# One swap at a time: an antibody Fv against a DUF1540 domain-containing protein

The target is a DUF1540 domain-containing protein from Lachnospiraceae.

Target sequence: MPLLNCTVKNCLYNKDEYCAKGDILVDGRTAKKSEGTSCKSFVERRESASNSCGCGSATPHIQVECKACECTFNKEERCDAEEITIAGRNACKCSDTECGSFSVK

Starting antibody, heavy and light variable domains: VH: QVQLVQSGAEVKKPGASVKLSCKASGYTFDSSPLHWVRQAPGQSLEWLGWITFASGYTQYSQKFQDRVTITRDTSARTSYMELSSLRSGDTAVYFCARRRALKPHRAFSYWGKGTLVTVSS VL: DIQMTQSPDSLAVSLGERATINCKSSQSLYNSVVQQNLLAWYQQKPGQPPKVLIYWASTRASGVPDRFSASGSGTDFTLTISSLQAADVAVYYCHQGKVSPPTFGQGTKVEIK

The two are predicted to dock like this:
Amino acid sequence: MPLLNCTVKNCLYNKDEYCAKGDILVDGRTAKKSEGTSCKSFVERRESASNSCGCGSATPHIQVECKACECTFNKEERCDAEEITIAGRNACKCSDTECGSFSVK
Amino acid sequence: QVQLVQSGAEVKKPGASVKLSCKASGYTFDSSPLHWVRQAPGQSLEWLGWITFASGYTQYSQKFQDRVTITRDTSARTSYMELSSLRSGDTAVYFCARRRALKPHRAFSYWGKGTLVTVSS
Amino acid sequence: DIQMTQSPDSLAVSLGERATINCKSSQSLYNSVVQQNLLAWYQQKPGQPPKVLIYWASTRASGVPDRFSASGSGTDFTLTISSLQAADVAVYYCHQGKVSPPTFGQGTKVEIK
């Protein structure tokens, strides 16, 4: 399970550039560049909303399901990289995010 | 064993640009960010930004975003940092550094030896 | 940005005596995902890059002598050298890795009295 860093500070699950969700989905079946990928687990943080799963069960190494089959780290729709970065400053929807660690075959 | 090998010292005039290199060797991943950090003489460390080798995605310090460009050449396993519109306050040792993936403590465990850039008339 | 403030700026300590360096952050450095304070201490000698001594506020990095210890949580952190040796003459920095940009204290120069 990769170490996840996430620059998407306005995601509901973002905790100081870690992800508090136990798993994520990276989309981009036809992507040949990182810009063609996205984090489908992104949820925009709203001021009135809170992450109710603040109980400490989250870990910095998380399960990453990946549909980007052109990525060298994709093994049977799972990411086998040791570390990945999900990127996207000022994102307000999933398509504003990307896998910054995408490596084309 | 991770090594970060940096280019040699540079002397520049105000208004010029400098492009420094950092070659990674013994490195088993291309997905982890490489960071650039500088230190002016007698001063503390100042973060400039990072790049992912795999995709070339970058994040820059807000202070430097208009003057700094970080790039990489994946086949050479080398990152480049270019700083433009140099001024005397840019005199510093410029380091590349990276974190350990296995222990998520975000300390910079690996450092290049640094490259001195001197900006003088 | 998180500001990091060290005290003192310089410190002269007799060989074999205790040296204590404080670091204060403008915000808590605790992170609930890693369940740790994202604070590190570095040693830097002239002409060298920084070397990690402590991470997670209190964990010694591999190969760091037992005379180095550290404590603290939240916003207040301390590095202690229990018995100063000549090899410990250096500048010491605290560093937060909680949020971008990562930021460093101004440094504390440790000298032999």

Residues are numbered sequentially along each chain as shown, not by an antibody numbering scheme. Every structure and every outcome below was computed; no binding was measured.

## Round 1: heavy T52->S

Heavy T52, in CDR-H2, hydrogen-bonded through its side chain to the backbone of target G100 and rested against that same glycine. The swap to S kept the hydroxyl but removed a methyl group.

With T52->S in place, predicted binding stayed level, and the starting design remained the best design so far. S52 kept the hydrogen bond to G100 but lost the packing. Since the polar group was retained, a small trim here was probably easy to absorb.

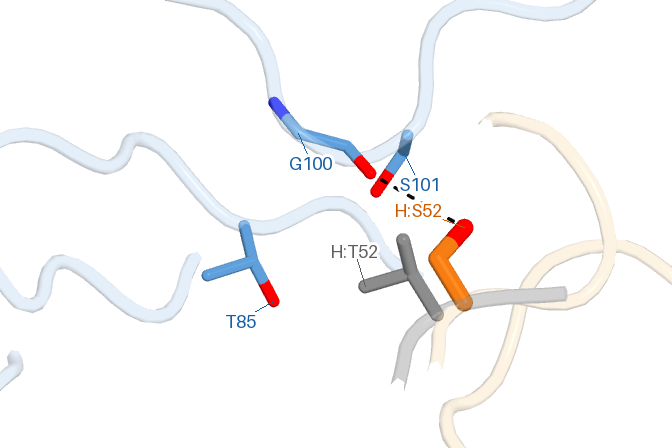
Heavy T52->S near target T85, G100 and S101, with the old side chain in gray, the new one in orange and the target's residues in blue. In every panel, a dashed line is a polar contact in that particular model; the text follows the consensus of the predictions, so the two can differ.

## Round 2: light S100->D

Light S100, in CDR-L3, made a backbone hydrogen bond to target K9 and a side-chain hydrogen bond to target E17. The swap to D replaced a small neutral side chain with a negatively charged one.

Owing to S100->D, the complex was predicted to weaken greatly, so S100 stayed. The model could not place D100 reliably enough to read its contacts. The likely problem is charge: target E17 is itself acidic, and D16 is close by, so another negative group would tend to be repelled.

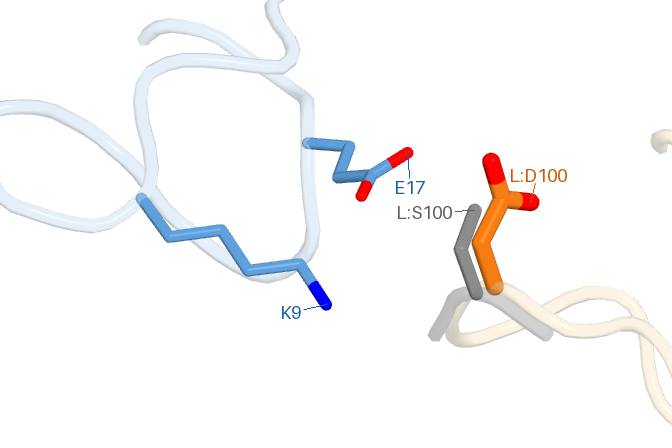
Light S100->D beside target K9 and E17.

## Round 3: heavy S31->D

Heavy S31, in CDR-H1, lay against target F73. Its side chain hydrogen-bonded to the backbone of target E83, and its own backbone hydrogen-bonded to target S101. The swap to D again brought in a negative charge.

Predicted engagement of the target by the S31->D variant waned, a plain loss, and S31 was kept. D31 had no position the model was sure of, so its contacts can't be compared. Repulsion from the acidic side chain of E83 is a reasonable suspicion.

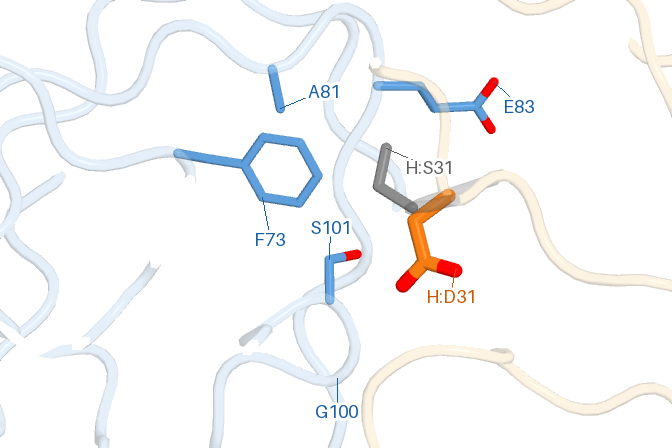
Heavy S31->D near target F73, A81, E83, G100 and S101.

## Round 4: heavy P104->W

Heavy P104, in CDR-H3, sat against target Y18 and P60, and its backbone hydrogen-bonded to Y18. The swap to W exchanged a compact ring for the largest side chain available.

Predicted affinity for the target after P104->W was sharply reduced, and P104 stayed. The model gave W104 no dependable placement. Sheer size is the likeliest trouble, as a spot filled by proline may have no room for tryptophan.

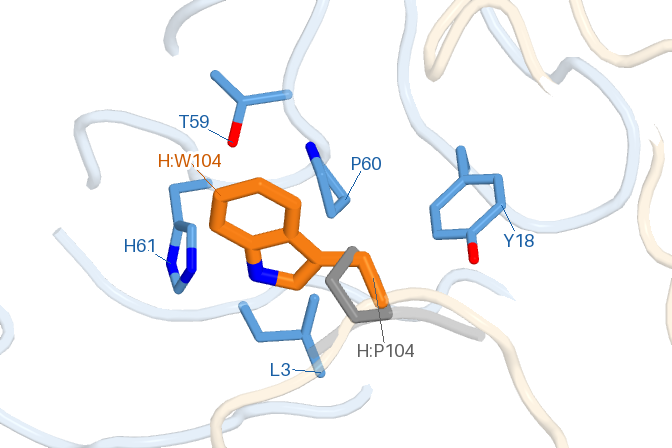
Heavy P104->W near target L3, Y18, T59, P60 and H61.

## Round 5: light V34->T

Light V34, in CDR-L1, rested on target Y18 and P60. T is close to V in size but carries a hydroxyl in place of one methyl group.

The V34->T swap made predicted binding no different, so the best design so far was unchanged. T34 leaned on the same two target residues. The similar shape probably explains why the added polarity cost so little.

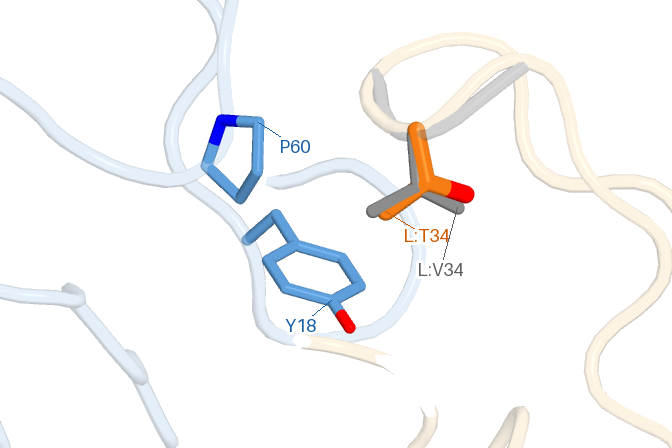
Light V34->T against target Y18 and P60.

## Round 6: light S100->T

This round returned to light S100, with its backbone hydrogen bond to target K9 and its side-chain hydrogen bond to target E17. The swap to T kept the hydroxyl and added a methyl group.

With S100->T, the binder appeared in the predictions to bind the target just as tightly, and S100 was retained. T100 held both earlier hydrogen bonds and gained a backbone one to E17. A neutral hydroxyl seems to suit this position next to an acid, even with slightly more bulk.

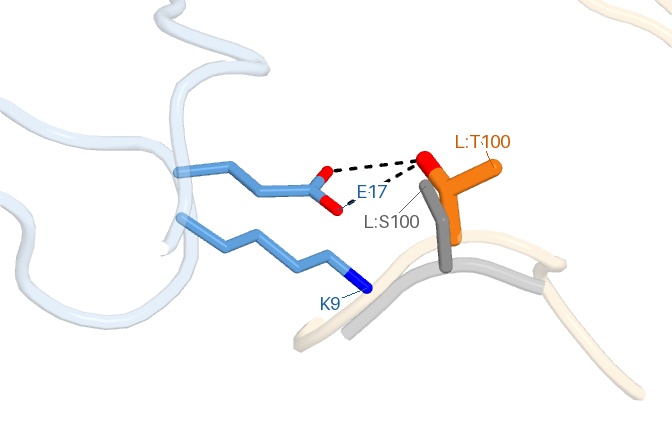
Light S100->T beside target K9 and E17.

## Round 7: heavy A101->P

Heavy A101, in CDR-H3, made only slight contact with target L3, H61, E82 and E83. The swap to P put a rigid ring into the loop.

With A101->P in place, predicted binding held level, and A101 stayed. P101 was still only grazing L3, E82 and E83. Elsewhere, heavy W50 lost its packing on target T7, and heavy S55 traded packing on G100 for a backbone hydrogen bond with F102. A residue with so little contact probably had little to lose.

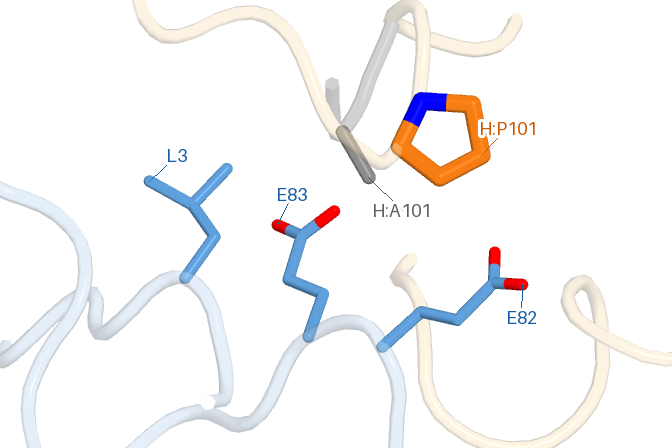
Heavy A101->P near target L3, E82 and E83.

## Round 8: light N31->S

Light N31, in CDR-L1, hydrogen-bonded through its side chain to target D16 and to the backbone of target K15, and it lay against target Y18. The swap to S offered a shorter polar side chain.

Owing to N31->S, the complex was predicted to strengthen, a plain gain. This swap was carried forward, making a new best design so far. S31 kept the hydrogen bond to D16 and rested against it, but gave up K15 and Y18. The contacts don't clearly explain the gain: W50 and S55 shifted just as they had with A101->P, which brought no benefit. A smaller side chain may simply fit better here.

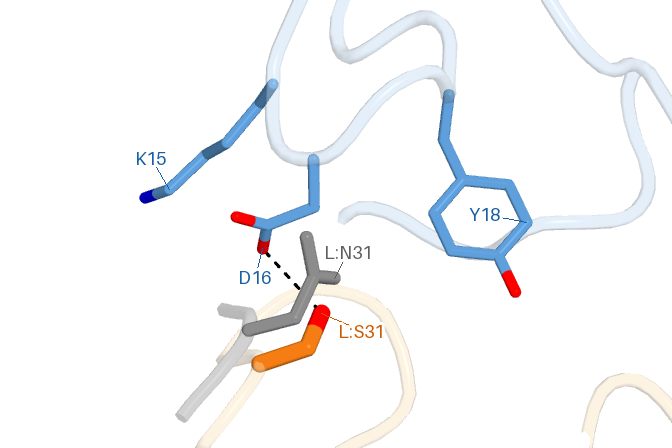
Light N31->S near target K15, D16 and Y18.

## Round 9: heavy R106->H

Heavy R106, in CDR-H3, was richly connected. Its side chain hydrogen-bonded to target N5 and Y18 and to the backbone of target D16 and E17, and it also packed against Y18. H is shorter and usually carries little positive charge at neutral pH.

Predicted engagement of the target by the R106->H variant waned severely, and R106 was kept. H106 could not be placed with confidence. The loss probably reflects giving up a long, charged side chain in an acidic neighborhood.

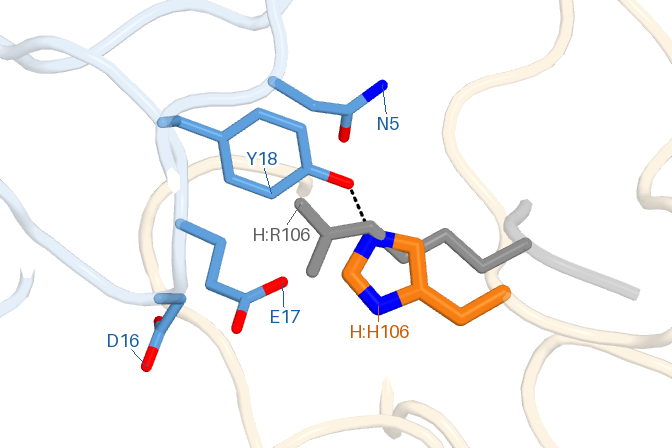
Heavy R106->H near target N5, D16, E17 and Y18.

## Round 10: light V33->I

Light V33, in CDR-L1, nestled among target K15, Y18, A58, T59 and P60. The swap to I added one carbon to an already greasy side chain.

Predicted affinity for the target after V33->I was unchanged, and V33 stayed. I33 kept most of those neighbors, swapping A58 for A20. Both side chains are hydrophobic and similar in size, which probably accounts for the tie.

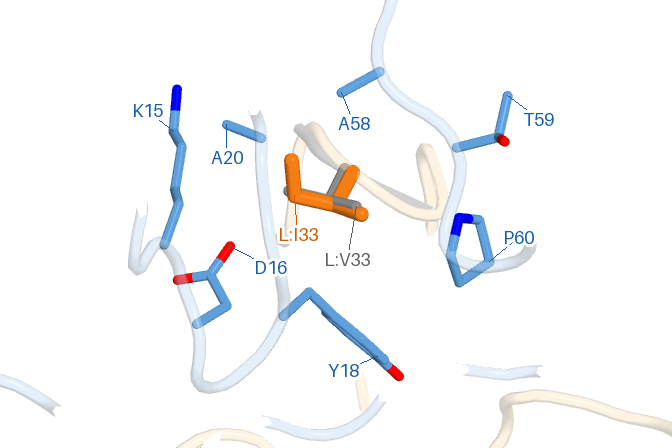
Light V33->I among target K15, D16, Y18, A20, A58, T59 and P60.

## Round 11: heavy P104->I

Heavy P104 came up again, now resting on target P60 with its backbone hydrogen-bonded to Y18. I is hydrophobic too, but flexible and bulkier.

P104->I made predicted binding weaker, by a plain margin, and P104 remained. I104 kept both contacts and added packing on target L3, yet heavy S31 lost its contacts with F73 and S101, and heavy S32 lost its hydrogen bond to E83. The extra bulk may have disturbed the fit nearby.

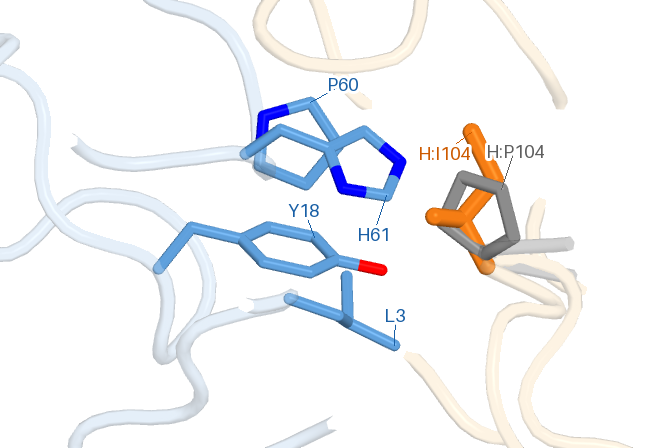
Heavy P104->I near target L3, Y18, P60 and H61.

## Round 12: heavy T52->I

Heavy T52 still hydrogen-bonded to the backbone of target G100 and packed against it. The swap to I removed the hydroxyl and enlarged the hydrophobic surface.

With T52->I, the binder appeared in the predictions to bind the target more tightly, a plain gain. I52 joined light S31 in the best design so far. The hydrogen bond went, but the packing on G100 stayed. Taken with the tie for S, this suggests that greasy bulk is worth more here than a hydroxyl.

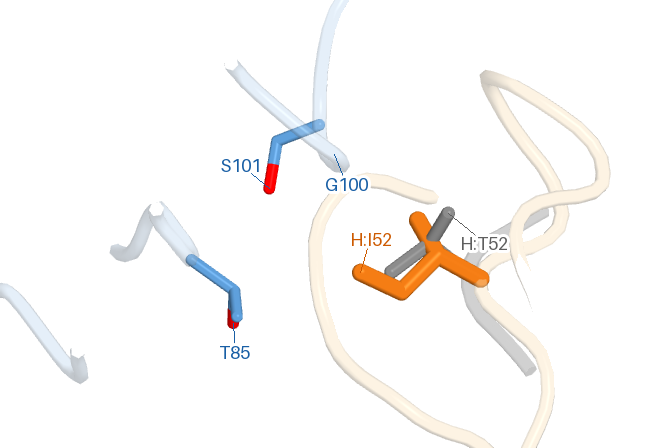
Heavy T52->I near target T85, G100 and S101.

## Round 13: heavy L102->G

Heavy L102, in CDR-H3, had only a glancing contact with target H61. The swap to G removed the side chain altogether.

With L102->G in place, predicted binding rose plainly, and G102 was carried forward as well. Its backbone now hydrogen-bonded to target H61 and E83, although heavy S32 lost its own hydrogen bond to E83. Without a side chain, the loop could probably bring its backbone to the target more easily.

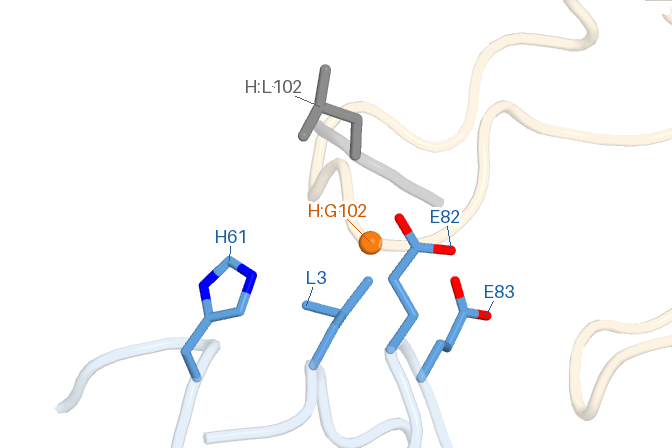
Heavy L102->G near target L3, H61, E82 and E83.

## Round 14: heavy Y57->N

Heavy Y57, in CDR-H2, spread over target A87, E98 and G100 and hydrogen-bonded to target R89. N is smaller, polar and not aromatic.

Owing to Y57->N, the complex was predicted to change little, staying as intact as before, and Y57 was kept. N57 hydrogen-bonded to E98 and still touched G100, but lost A87 and R89. The new polar contact may have offset the lost surface.

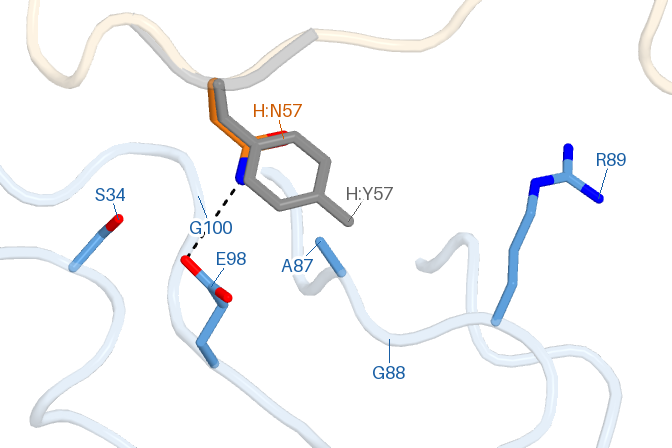
Heavy Y57->N near target S34, A87, G88, R89, E98 and G100.

## Round 15: light S31->R

Light S31, carried forward earlier, hydrogen-bonded to target D16 and rested against it. The swap to R introduced a long, positively charged side chain facing an acid.

Predicted engagement of the target by the S31->R variant waned drastically, and S31 stayed. On paper R31 looked rich: a salt bridge with D16, a hydrogen bond to the backbone of K15, and packing on K15, D16 and Y18. Those contacts don't explain the loss. Size, or crowding beside the positively charged K15, may be to blame.

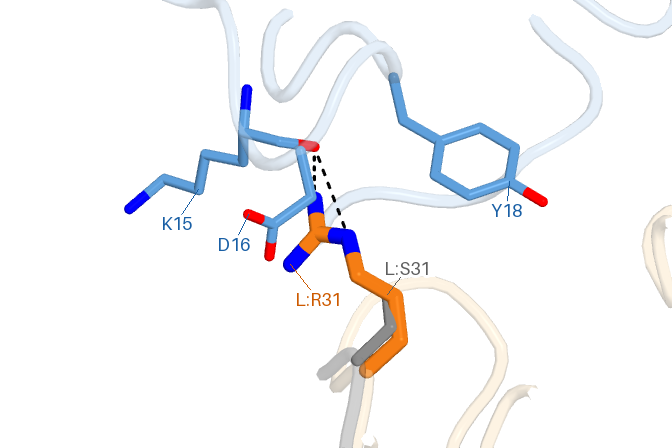
Light S31->R near target K15, D16 and Y18.

## Round 16: heavy R106->I

Heavy R106 still hydrogen-bonded to target N5 and Y18 and to the backbone of D16 and E17, while packing on E17 and Y18. I has neither charge nor hydrogen-bonding groups in its side chain.

Predicted affinity for the target after R106->I was reduced, plainly, and R106 held its place. I106 kept no lasting contact with the target. A new salt bridge between heavy R99 and target E83 evidently did not make up for it. As with H, losing arginine's charge and reach is the likely cause.

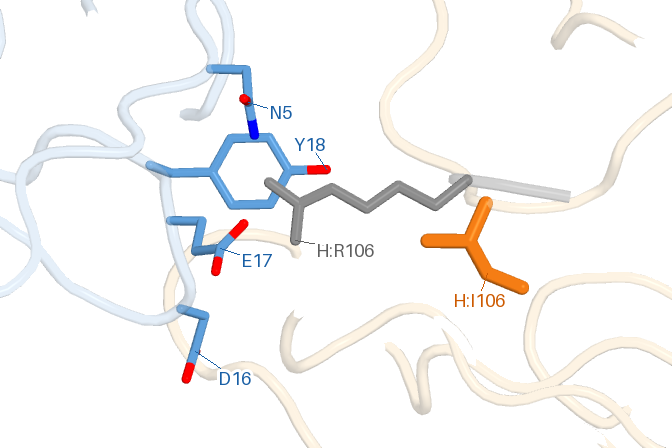
Heavy R106->I near target N5, D16, E17 and Y18.

## Round 17: heavy Y57->A

Heavy Y57 again covered target A87, E98 and G100 and hydrogen-bonded to R89. The swap to A cut it back to a single methyl group.

Y57->A made predicted binding no different, and Y57 was retained. A57 only brushed G100. The contacts alone would have suggested a loss, so Y57's broad contact probably contributes less than it seems to.

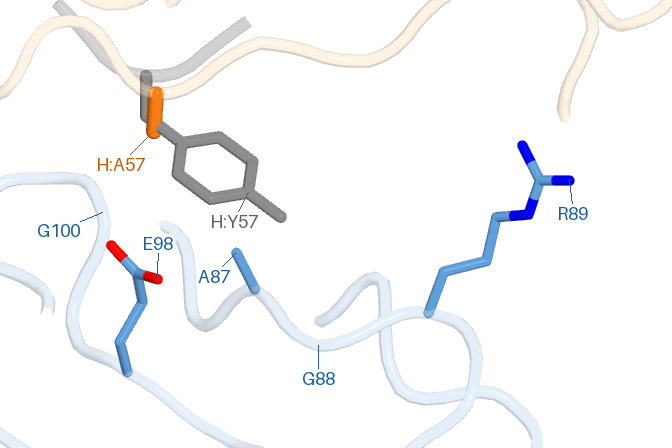
Heavy Y57->A near target A87, G88, R89, E98 and G100.

## The overall best design

The best design overall carried light N31->S, heavy T52->I and heavy L102->G, and was predicted to bind far better than the start.

Final antibody, heavy and light variable domains: VH: QVQLVQSGAEVKKPGASVKLSCKASGYTFDSSPLHWVRQAPGQSLEWLGWIIFASGYTQYSQKFQDRVTITRDTSARTSYMELSSLRSGDTAVYFCARRRAGKPHRAFSYWGKGTLVTVSS VL: DIQMTQSPDSLAVSLGERATINCKSSQSLYSSVVQQNLLAWYQQKPGQPPKVLIYWASTRASGVPDRFSASGSGTDFTLTISSLQAADVAVYYCHQGKVSPPTFGQGTKVEIK

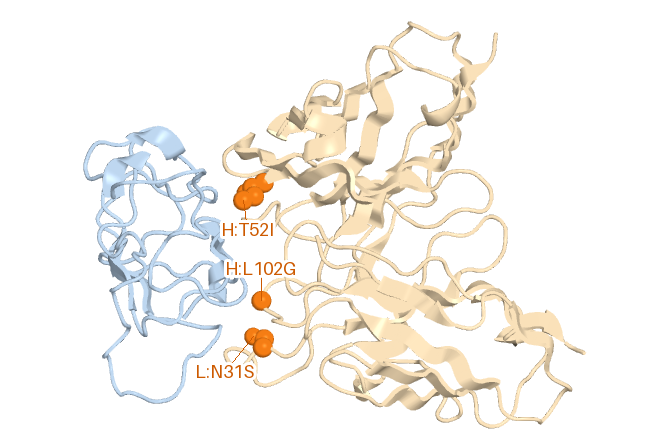
The whole final complex, with the target in pale blue, the binder in pale orange and the side chains that differ from the start as orange spheres.

## What this target wants from a binder

The predictions favor a long, positively charged arginine at heavy 106, where it reaches target N5, D16, E17 and Y18; neither H nor I could stand in for it. They favor compact proline at heavy 104, with both bulkier replacements losing ground.

Near the target's acids, small neutral side chains did best. At light 100, S and T were equivalent while D was far worse, and at heavy 31, S beat D. At light 31, S beat both N and R, so a salt bridge drawn in a model is no guarantee of a better score.

Heavy 52 favored hydrophobic bulk, and heavy 102 favored glycine, though why each helped remains an inference. Light 33 and 34 accepted close relatives of valine, while heavy 57 tolerated even alanine. Heavy W50 and light K98 also touch the target in the final model, but neither was varied, so their importance is untested.

The things to avoid, on these predictions, are added negative charge near E17 or E83, extra bulk at heavy 104 or light 31, and any loss of the arginine at heavy 106.